# Fitting a minibinder to a fungal xylose reductase

A tryptophan, the only one at the site considered here, sits in a helix among leucines, valines and glutamates. It belongs to the target, the NAD(P)H-dependent D-xylose reductase Xyl1 from Sordariomycetes, whose sequence here may represent only one domain.

Target sequence: MNGQGTVKPANVPIRETWEALEEVVEQGIAKSIGVSNFQAQSLYDVQRYARRPISSLQIEHHPYLVQPDLIAMAQENDIAVTAYSSFGPQSFKELPGIFSKRAHGAEPLLESSLIKGVAGKYGKTPAQVLLRWATQRNIVVVPKSNNPSRLAQNLDVVSFDLSQEEIGSISALDRGLRFNDPGFYLPNFPLRIFA

Starting binder, 84 residues: GLIRIAIYRDEDGELSVASVEDGEFDFPGVDPASIRPVISLDRDEGTLWFQLNPDVEFTREIHKKAVQVLRDLIKELKAEDDDN

Backbone model:
């Protein structure tokens, strides 16, 4: 029953899509190309044949899923990193039940005593601390899903500095917990794109 | 403006492709949760985004359709520039 009741991998190499995007840039319609949800191997693969640089990488990034080696690889190669779902479980709790199950099983980052303690020290909210943790490490943040602007809005997240010890403590919450993983919430999904 | 090209499932459950400029994907009979952006063009920044969508079946034919929609859109944008 191929292709009728089971999710199938795409038979289009990343290279074919990438080359089409390069045509858009070559025609002067776009200046740069970013990618979303790529892992390091895919970034290295694209770099082997790309005529245009990968300008940016957008990934899930929050204290439960820090991805430090991926971020280091990207930033060392002049690939800007943009974080989505900066509040971890909170960003996924409003989705339908099967898609949000993992988020409901995790302690909310906004309620974390560590995060709240840091927030209290600076007179800020837990949300501001989570966003500052990212921006202080040169990671761009995206406003919550109901704001499509590429700029962080509604929160003052550059008026205070976390200490390196505080950044380290927040990063130590890392447990590799990815909420945007279709292999967890979609039956018959054969792709393990985050392995 | 922001132009977005997305894959979605139509009323018959078939995968299809559409584009939108500065708006919402609002198609009669389409479940909004099934809509998946794959390519975006931010015309103000000049940034083109390619999004890997792990929760959508992405066949060769749908990919070709998405790229073709992008190519057709580019032709229209260039024609607007040539009109002075």
């Amino acid at each position: 029953m191929n292709g009728q009741g089971t999710v199938k991998p795409a038979n289009v190499p990343i290279r074919e899509t990438w080359e089409a995007l390069e045509e858009v840039v070559e025609q002067g319609i776009a200046k740069s190309i970013g990618v979303s949800n790529f892992q390091a191997q895919s970034l290295y693969d694209v770099q082997r044949y790309a005529r245009r640089p990968i300008s940016s990488l957008q990934i899930e990034h929050h204290p439960y899923l820090v991805q430090p080696d991926l971020i280091a690889m990207a930033q060392e190669n002049d690939i800007a990193v943009t974080a989505y779902s900066s509040f971890g479980p909170q960003s996924f709790k409003e989705l339908p039940g099967i898609f949000s199950k993992r988020a409901h099983g995790a302690e909310p980052l906004l309620e974390s005593s560590l995060i709240k303690g840091v927030a209290g020290k600076y007179g800020k909210t837990p949300a501001q601390v989570l966003l500052r943790w990212a921006t202080q490490r040169n990671i761009v943040v995206v406003p919550k899903s109901n704001n499509p602007s590429r700029l962080a809005q509604n929160l003052d997240v550059v008026s205070f500095d976390l200490s390196q010890e505080e950044i380290g403590s927040i990063s130590a919450l890392d447990r590799g917990l990815r909420f945007n993983d279709p292999g967890f919430y979609l039956p018959n999904f054969p792709l393990r794109i985050f392995a | 403006g922001l132009i977005r090209i997305a894959i979605y499932r139509d009323e018959d459950g078939e995968l299809s492709v559409a584009s939108v400029e500065d708006g919402e994907f609002d198609f009669p009979g389409v479940d909004p949760a099934s809509i998946r952006p794959v390519i975006s063009l931010d015309r103000d920044e000049g940034t083109l985004w390619f999004q890997l969508n792990p929760d959508v079946e992405f066949t060769r034919e749908i990919h070709k359709k998405a790229v073709q929609v992008l190519r057709d859109l580019i032709k229209e944008l260039k024609a607007e520039d040539d009109d002075n």

All structures and changes in binding are computed predictions, not measurements. Each variant is built on and compared with the reference, the best design so far. Substitutions are always in the binder. The first reference is the starting design, for which no reliable binding position is predicted.

## Variant 1

Substituting I to R at position 39, P to V at 54 and E to L at 57 puts this variant behind in the prediction. The third strand gains a charge and two loop positions gain aliphatic side chains, but neither design docks reliably, so contacts cannot explain the decline.

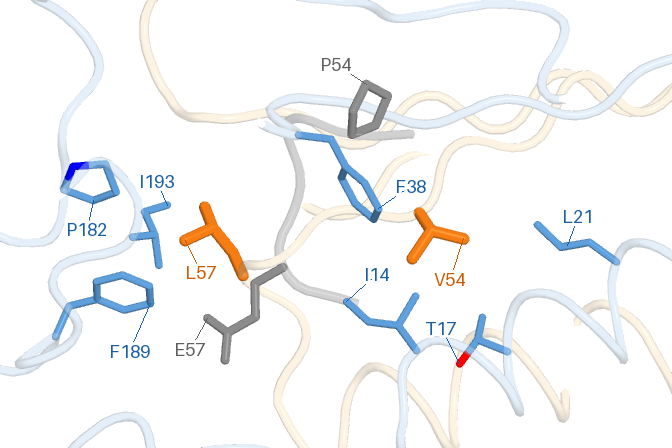
P to V at 54 and E to L at 57 near target F38, P182 and I193, with the old binder laid onto the new pose (old side chains gray, new orange, target blue). These views use one predicted model apiece and draw its polar contacts as dashes; a bond that most other predictions lack is treated as absent in the text.

## Variant 2

With I to F at position 39, L to N at 70 and R to K at 71, the binder comes out behind. The third strand gains a ring and the helix loses a hydrophobic side chain. Placement remains uncertain, leaving the cause open.

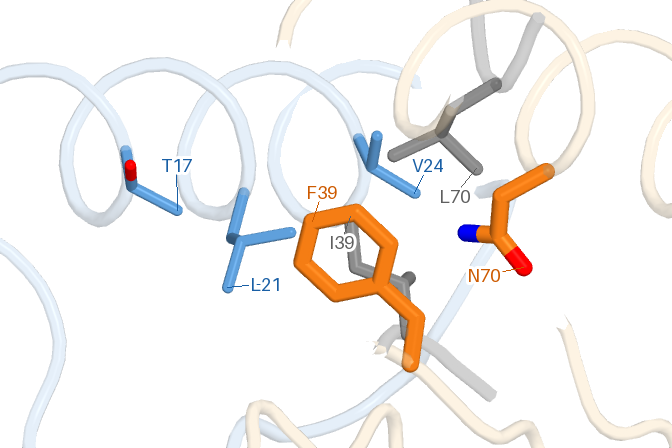
L to N at 70 and I to F at 39, with target T17, L21 and V24.

## Variant 3

E to Y at position 45 and L to F at 48 leave the design behind in the prediction. Aromatic rings enter a loop and the fourth strand without producing a dependable interface.

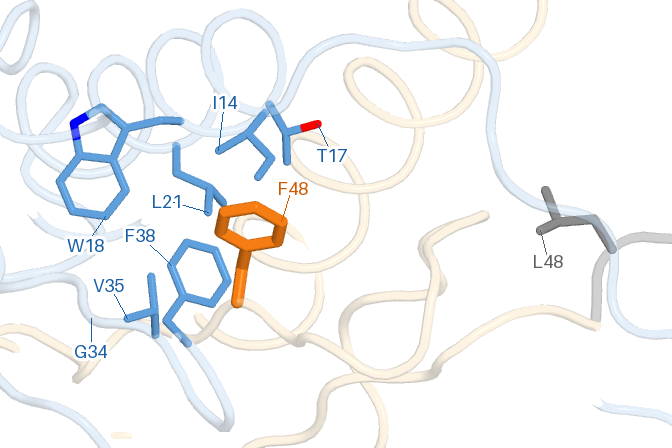
L to F at 48 near target W18, L21 and V35, with the old binder laid onto the new pose.

## Variant 4

Pairing L to Y at position 48 with E to T at 57 also comes out behind. The fourth strand gains bulk and the loop loses a charge, with no trustworthy contacts to interpret.

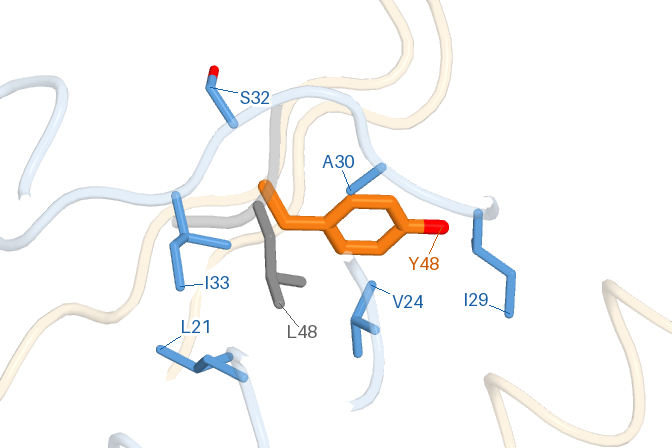
L to Y at 48, with target L21, V24, A30 and I33.

## Variant 5

D to T at position 42, Q to M at 51 and D to F at 55 fall behind in the prediction. Two strands and a loop become less polar, yet the binder still finds no settled position.

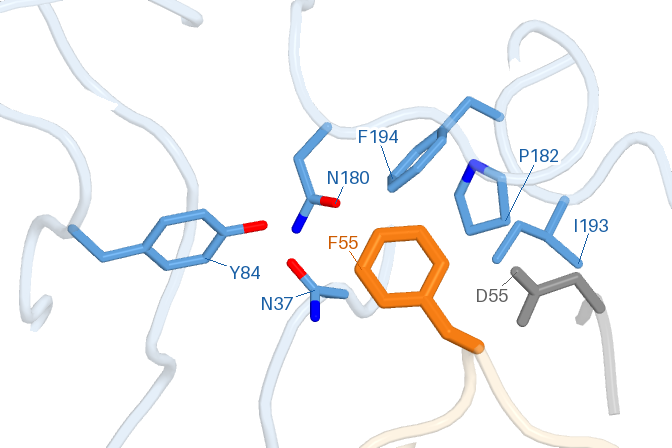
D to F at 55 near target P182, I193 and F194, with the old binder laid onto the new pose.

## Variant 6

W to Q at position 49 and R to L at 71 come out about level with the reference. The fourth strand loses a large ring and the helix a charge. Since neither design docks convincingly, the tie says little about these residues.

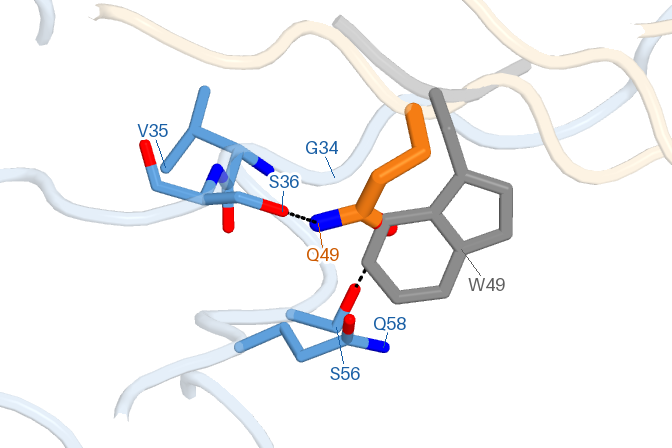
W to Q at 49, with target G34, V35, S56 and Q58.

## Variant 7

E to S at position 24, S to T at 40 and Q to S at 51 come out far ahead in the prediction. A well-defined complex now appears, although binder S24 and T40 make no lasting contact and S51, in the fourth strand, only grazes target S36.

Unchanged residues do the binding in this model. Binder L48 and L52 form backbone hydrogen bonds with target S32, G34 and S36, pairing strand with strand. The shorter side chain at 51 may ease that approach, but its effect is not isolated. This variant becomes the reference.

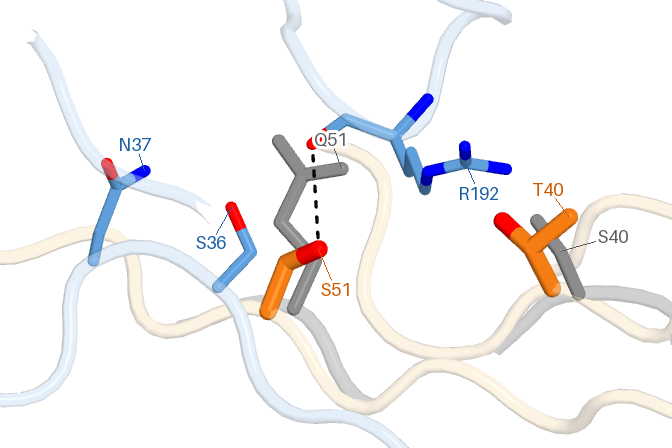
Q to S at 51 and S to T at 40, with target S36, N37 and R192.

## Variant 8

The prediction is about even for I to H at position 39, L to M at 48 and L to Y at 52. Binder H39 rests on target L21, as isoleucine did. M48 keeps the backbone bonds and the packing on target L21 and V24, but loses A30 and I33. Y52 retains target F38 and adds I14, N37 and I193.

The binder shifts, bringing its F50 against target W18 and breaking the salt bridge from its R60 to target E16. Gains and losses appear to cancel, and the reference stays.

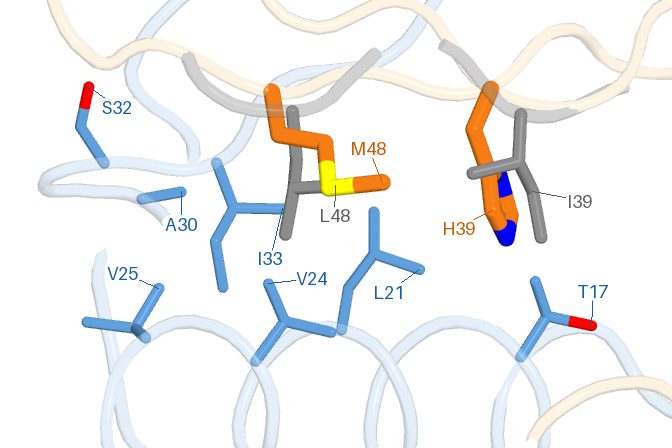
L to M at 48 and I to H at 39, with target L21, V24, A30 and I33.

## Variant 9

T to E at position 47 and F to Y at 58 move the design ahead in the prediction. Binder E47, in the fourth strand, brushes target A30 as well as S32. In the loop, Y58 touches target V12 more lightly than phenylalanine did, and the helix loses packing on target Q27 and I29. These contacts do not explain the gain. Both substitutions carry forward.

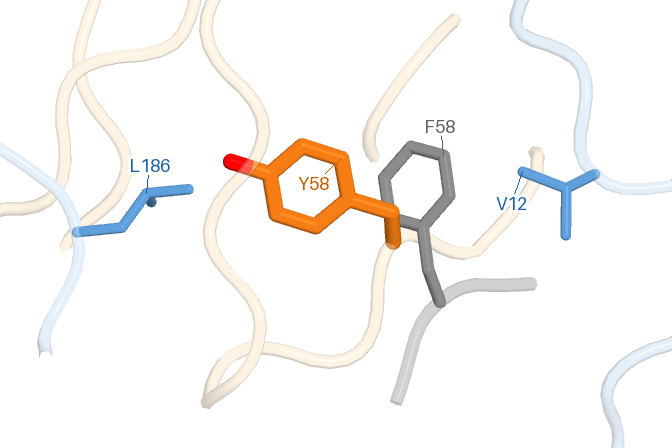
F to Y at 58, with target V12 and L186.

## Variant 10

D to M at position 55, L to V at 70 and L to W at 77 come out far behind, with no reliable docking predicted. Previously, binder D55 lay against target F189, L70 packed on A20 and V24, and L77 skimmed I29. Valine is shorter and less suited to a helix, while tryptophan needs much more room. Either could disturb the fit, as could the loop change.

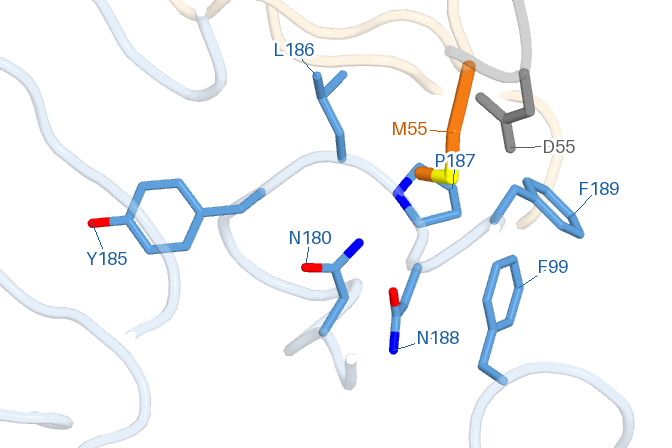
D to M at 55 near target N180, L186 and F189, with the variant laid onto the earlier design's pose.

## Variant 11

R to W at position 9, I to T at 39 and L to F at 52 drop the design far behind in the prediction, and its placement becomes uncertain. Binder R9 had no steady contact, I39 covered target L21, and L52 packed on F38. Threonine may cover L21 poorly. Ring size at 52 is a doubtful explanation, since variant 8 accommodates tyrosine there.

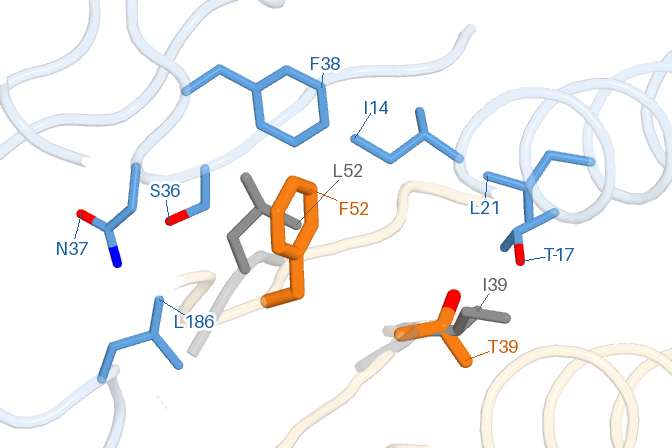
L to F at 52 and I to T at 39 near target L21, S36 and F38, with the variant laid onto the earlier design's pose.

## Variant 12

R to K at position 9 and R to K at 36 come out behind. Both strand positions keep their positive charge. Position 9 remains without steady contact, and 36 loses only a glancing touch on target F99, which hardly accounts for the result.

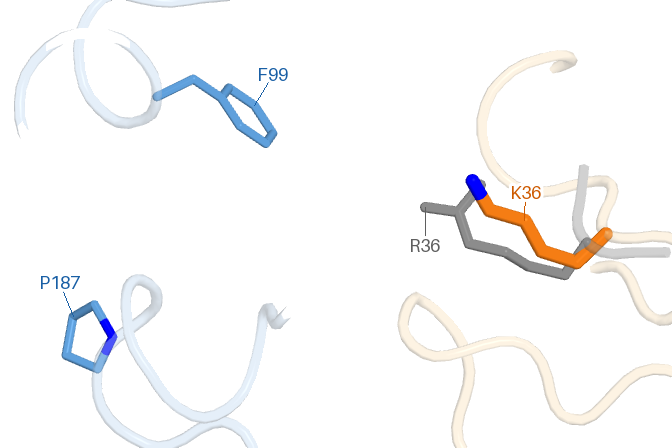
R to K at 36, with target F99 and P187.

## Variant 13

L to I at position 2, S to P at 24 and H to S at 63 put the binder far ahead in the prediction. Positions 2 and 24 have no steady target contact, though proline may stiffen its loop. In the helix, S63 keeps the packing on target P13 but gives up histidine's hydrogen bond to T17.

Binder Y58 now packs on target T17 and hydrogen-bonds to it, while L52 reaches target I14. The small serine plausibly makes room for the tyrosine, although the substitutions are not tested separately. All three enter the reference.

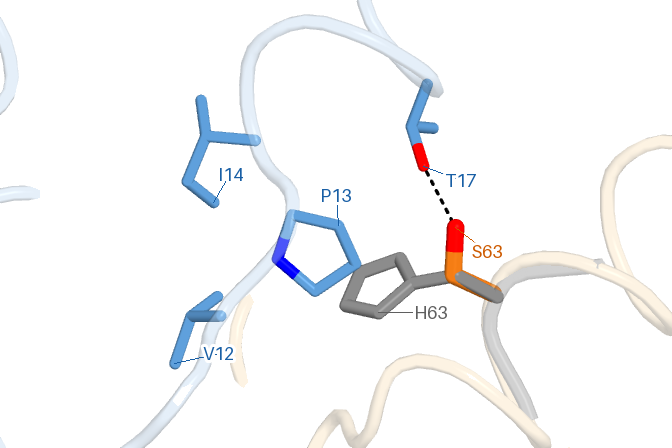
H to S at 63, with target V12, P13, I14 and T17.

## Variant 14

With E to K at position 57 and Y to F at 58, the prediction falls far behind. Binder K57 loses glutamate's packing on target L191. F58 lacks the hydroxyl that bonded to target T17 and merely brushes N11 and V12. Binder F50 and L52 also leave target I14. The hydroxyl may anchor this loop, but the neighboring charge reversal could contribute too.

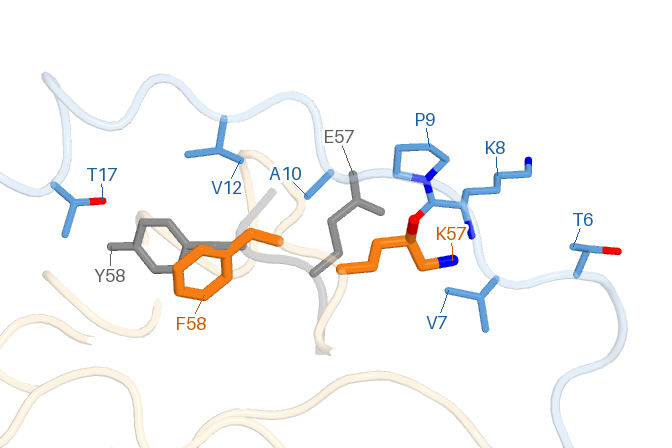
Y to F at 58 and E to K at 57, with target A10, V12 and T17.

## Variant 15

S to T at position 51, L to F at 70 and R to I at 71 come out far behind. Binder T51 presses more closely on target S36, and F70 trades target A20 for L21 while keeping V24. Isoleucine at 71 cannot maintain arginine's salt bridge to target E23. Binder Y58 also loses its hold on target T17, suggesting a disturbance that spreads beyond the substituted positions.

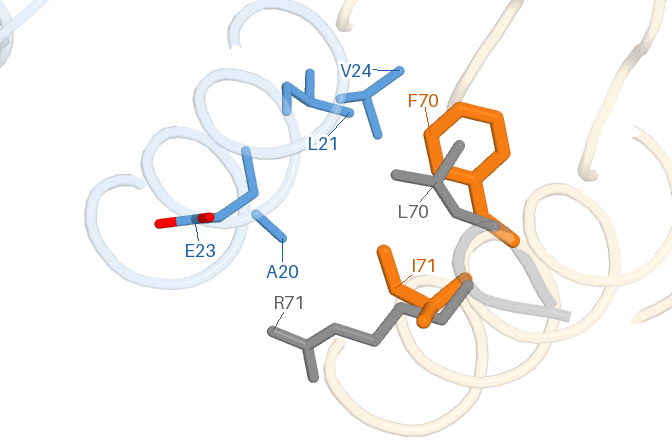
L to F at 70 and R to I at 71, with target A20, L21, E23 and V24.

## Variant 16

L to F at position 48 and V to I at 56 leave the design far behind in the prediction, without a dependable pose. Binder V56 only grazed target L191, whereas L48 nestled among L21, V24, A30 and I33 while its backbone bonded to S32 and G34. A rigid ring may crowd that pocket and disrupt strand pairing. This fits the poor showing of variants 3 and 4 and the tolerance of flexible methionine in variant 8, although each includes other substitutions.

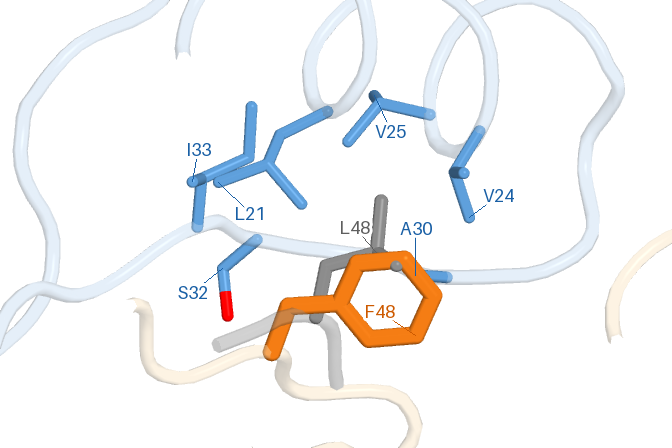
L to F at 48, with target L21, V24, A30 and I33.

## The resulting design

Variant 13 is the best overall, far ahead of the start in the prediction and with a confidently modelled interface. It carries I2, P24, T40, E47, S51, Y58 and S63.

Final binder: GIIRIAIYRDEDGELSVASVEDGPFDFPGVDPASIRPVITLDRDEGELWFSLNPDVEYTREISKKAVQVLRDLIKELKAEDDDN

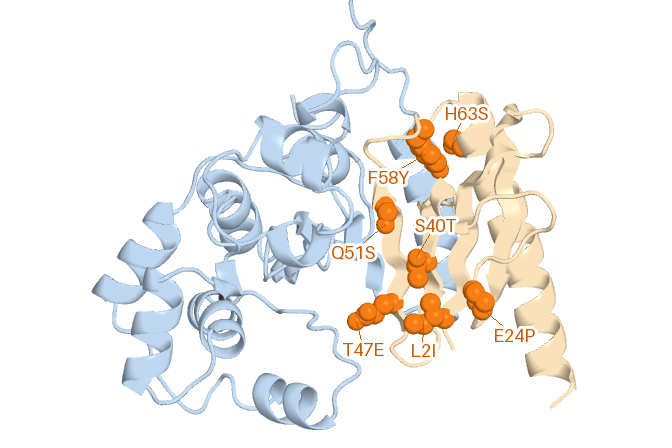
The whole final complex, with the target pale blue, the binder pale orange and side chains that differ from the start as orange spheres.

## What the target wants

The predictions favor a binder strand that pairs, through positions 46, 48, 50 and 52, with the target backbone from K31 to N37. Its side chains are hydrophobic: leucine at 48 among target L21, V24, A30 and I33, tryptophan at 49 over G34 and V35, and phenylalanine at 50 and leucine at 52 against I14 and F38. Nearby, binder I39 covers target L21, and P54 meets P182, I193 and F194.

Along the binder helix, the favored design lays aliphatic V67, L70 and I74 on target A20, V24 and I29, with R60 and R71 pairing with target E16 and E23. Tyrosine at 58 bonds to target T17, with small serines at 51 and 63.

The predictions argue against rings at 48, replacing leucine at 70 or glutamate at 57, and losing the hydroxyl at 58 or the arginine at 71. Because every variant combines substitutions, these cautions remain inferences.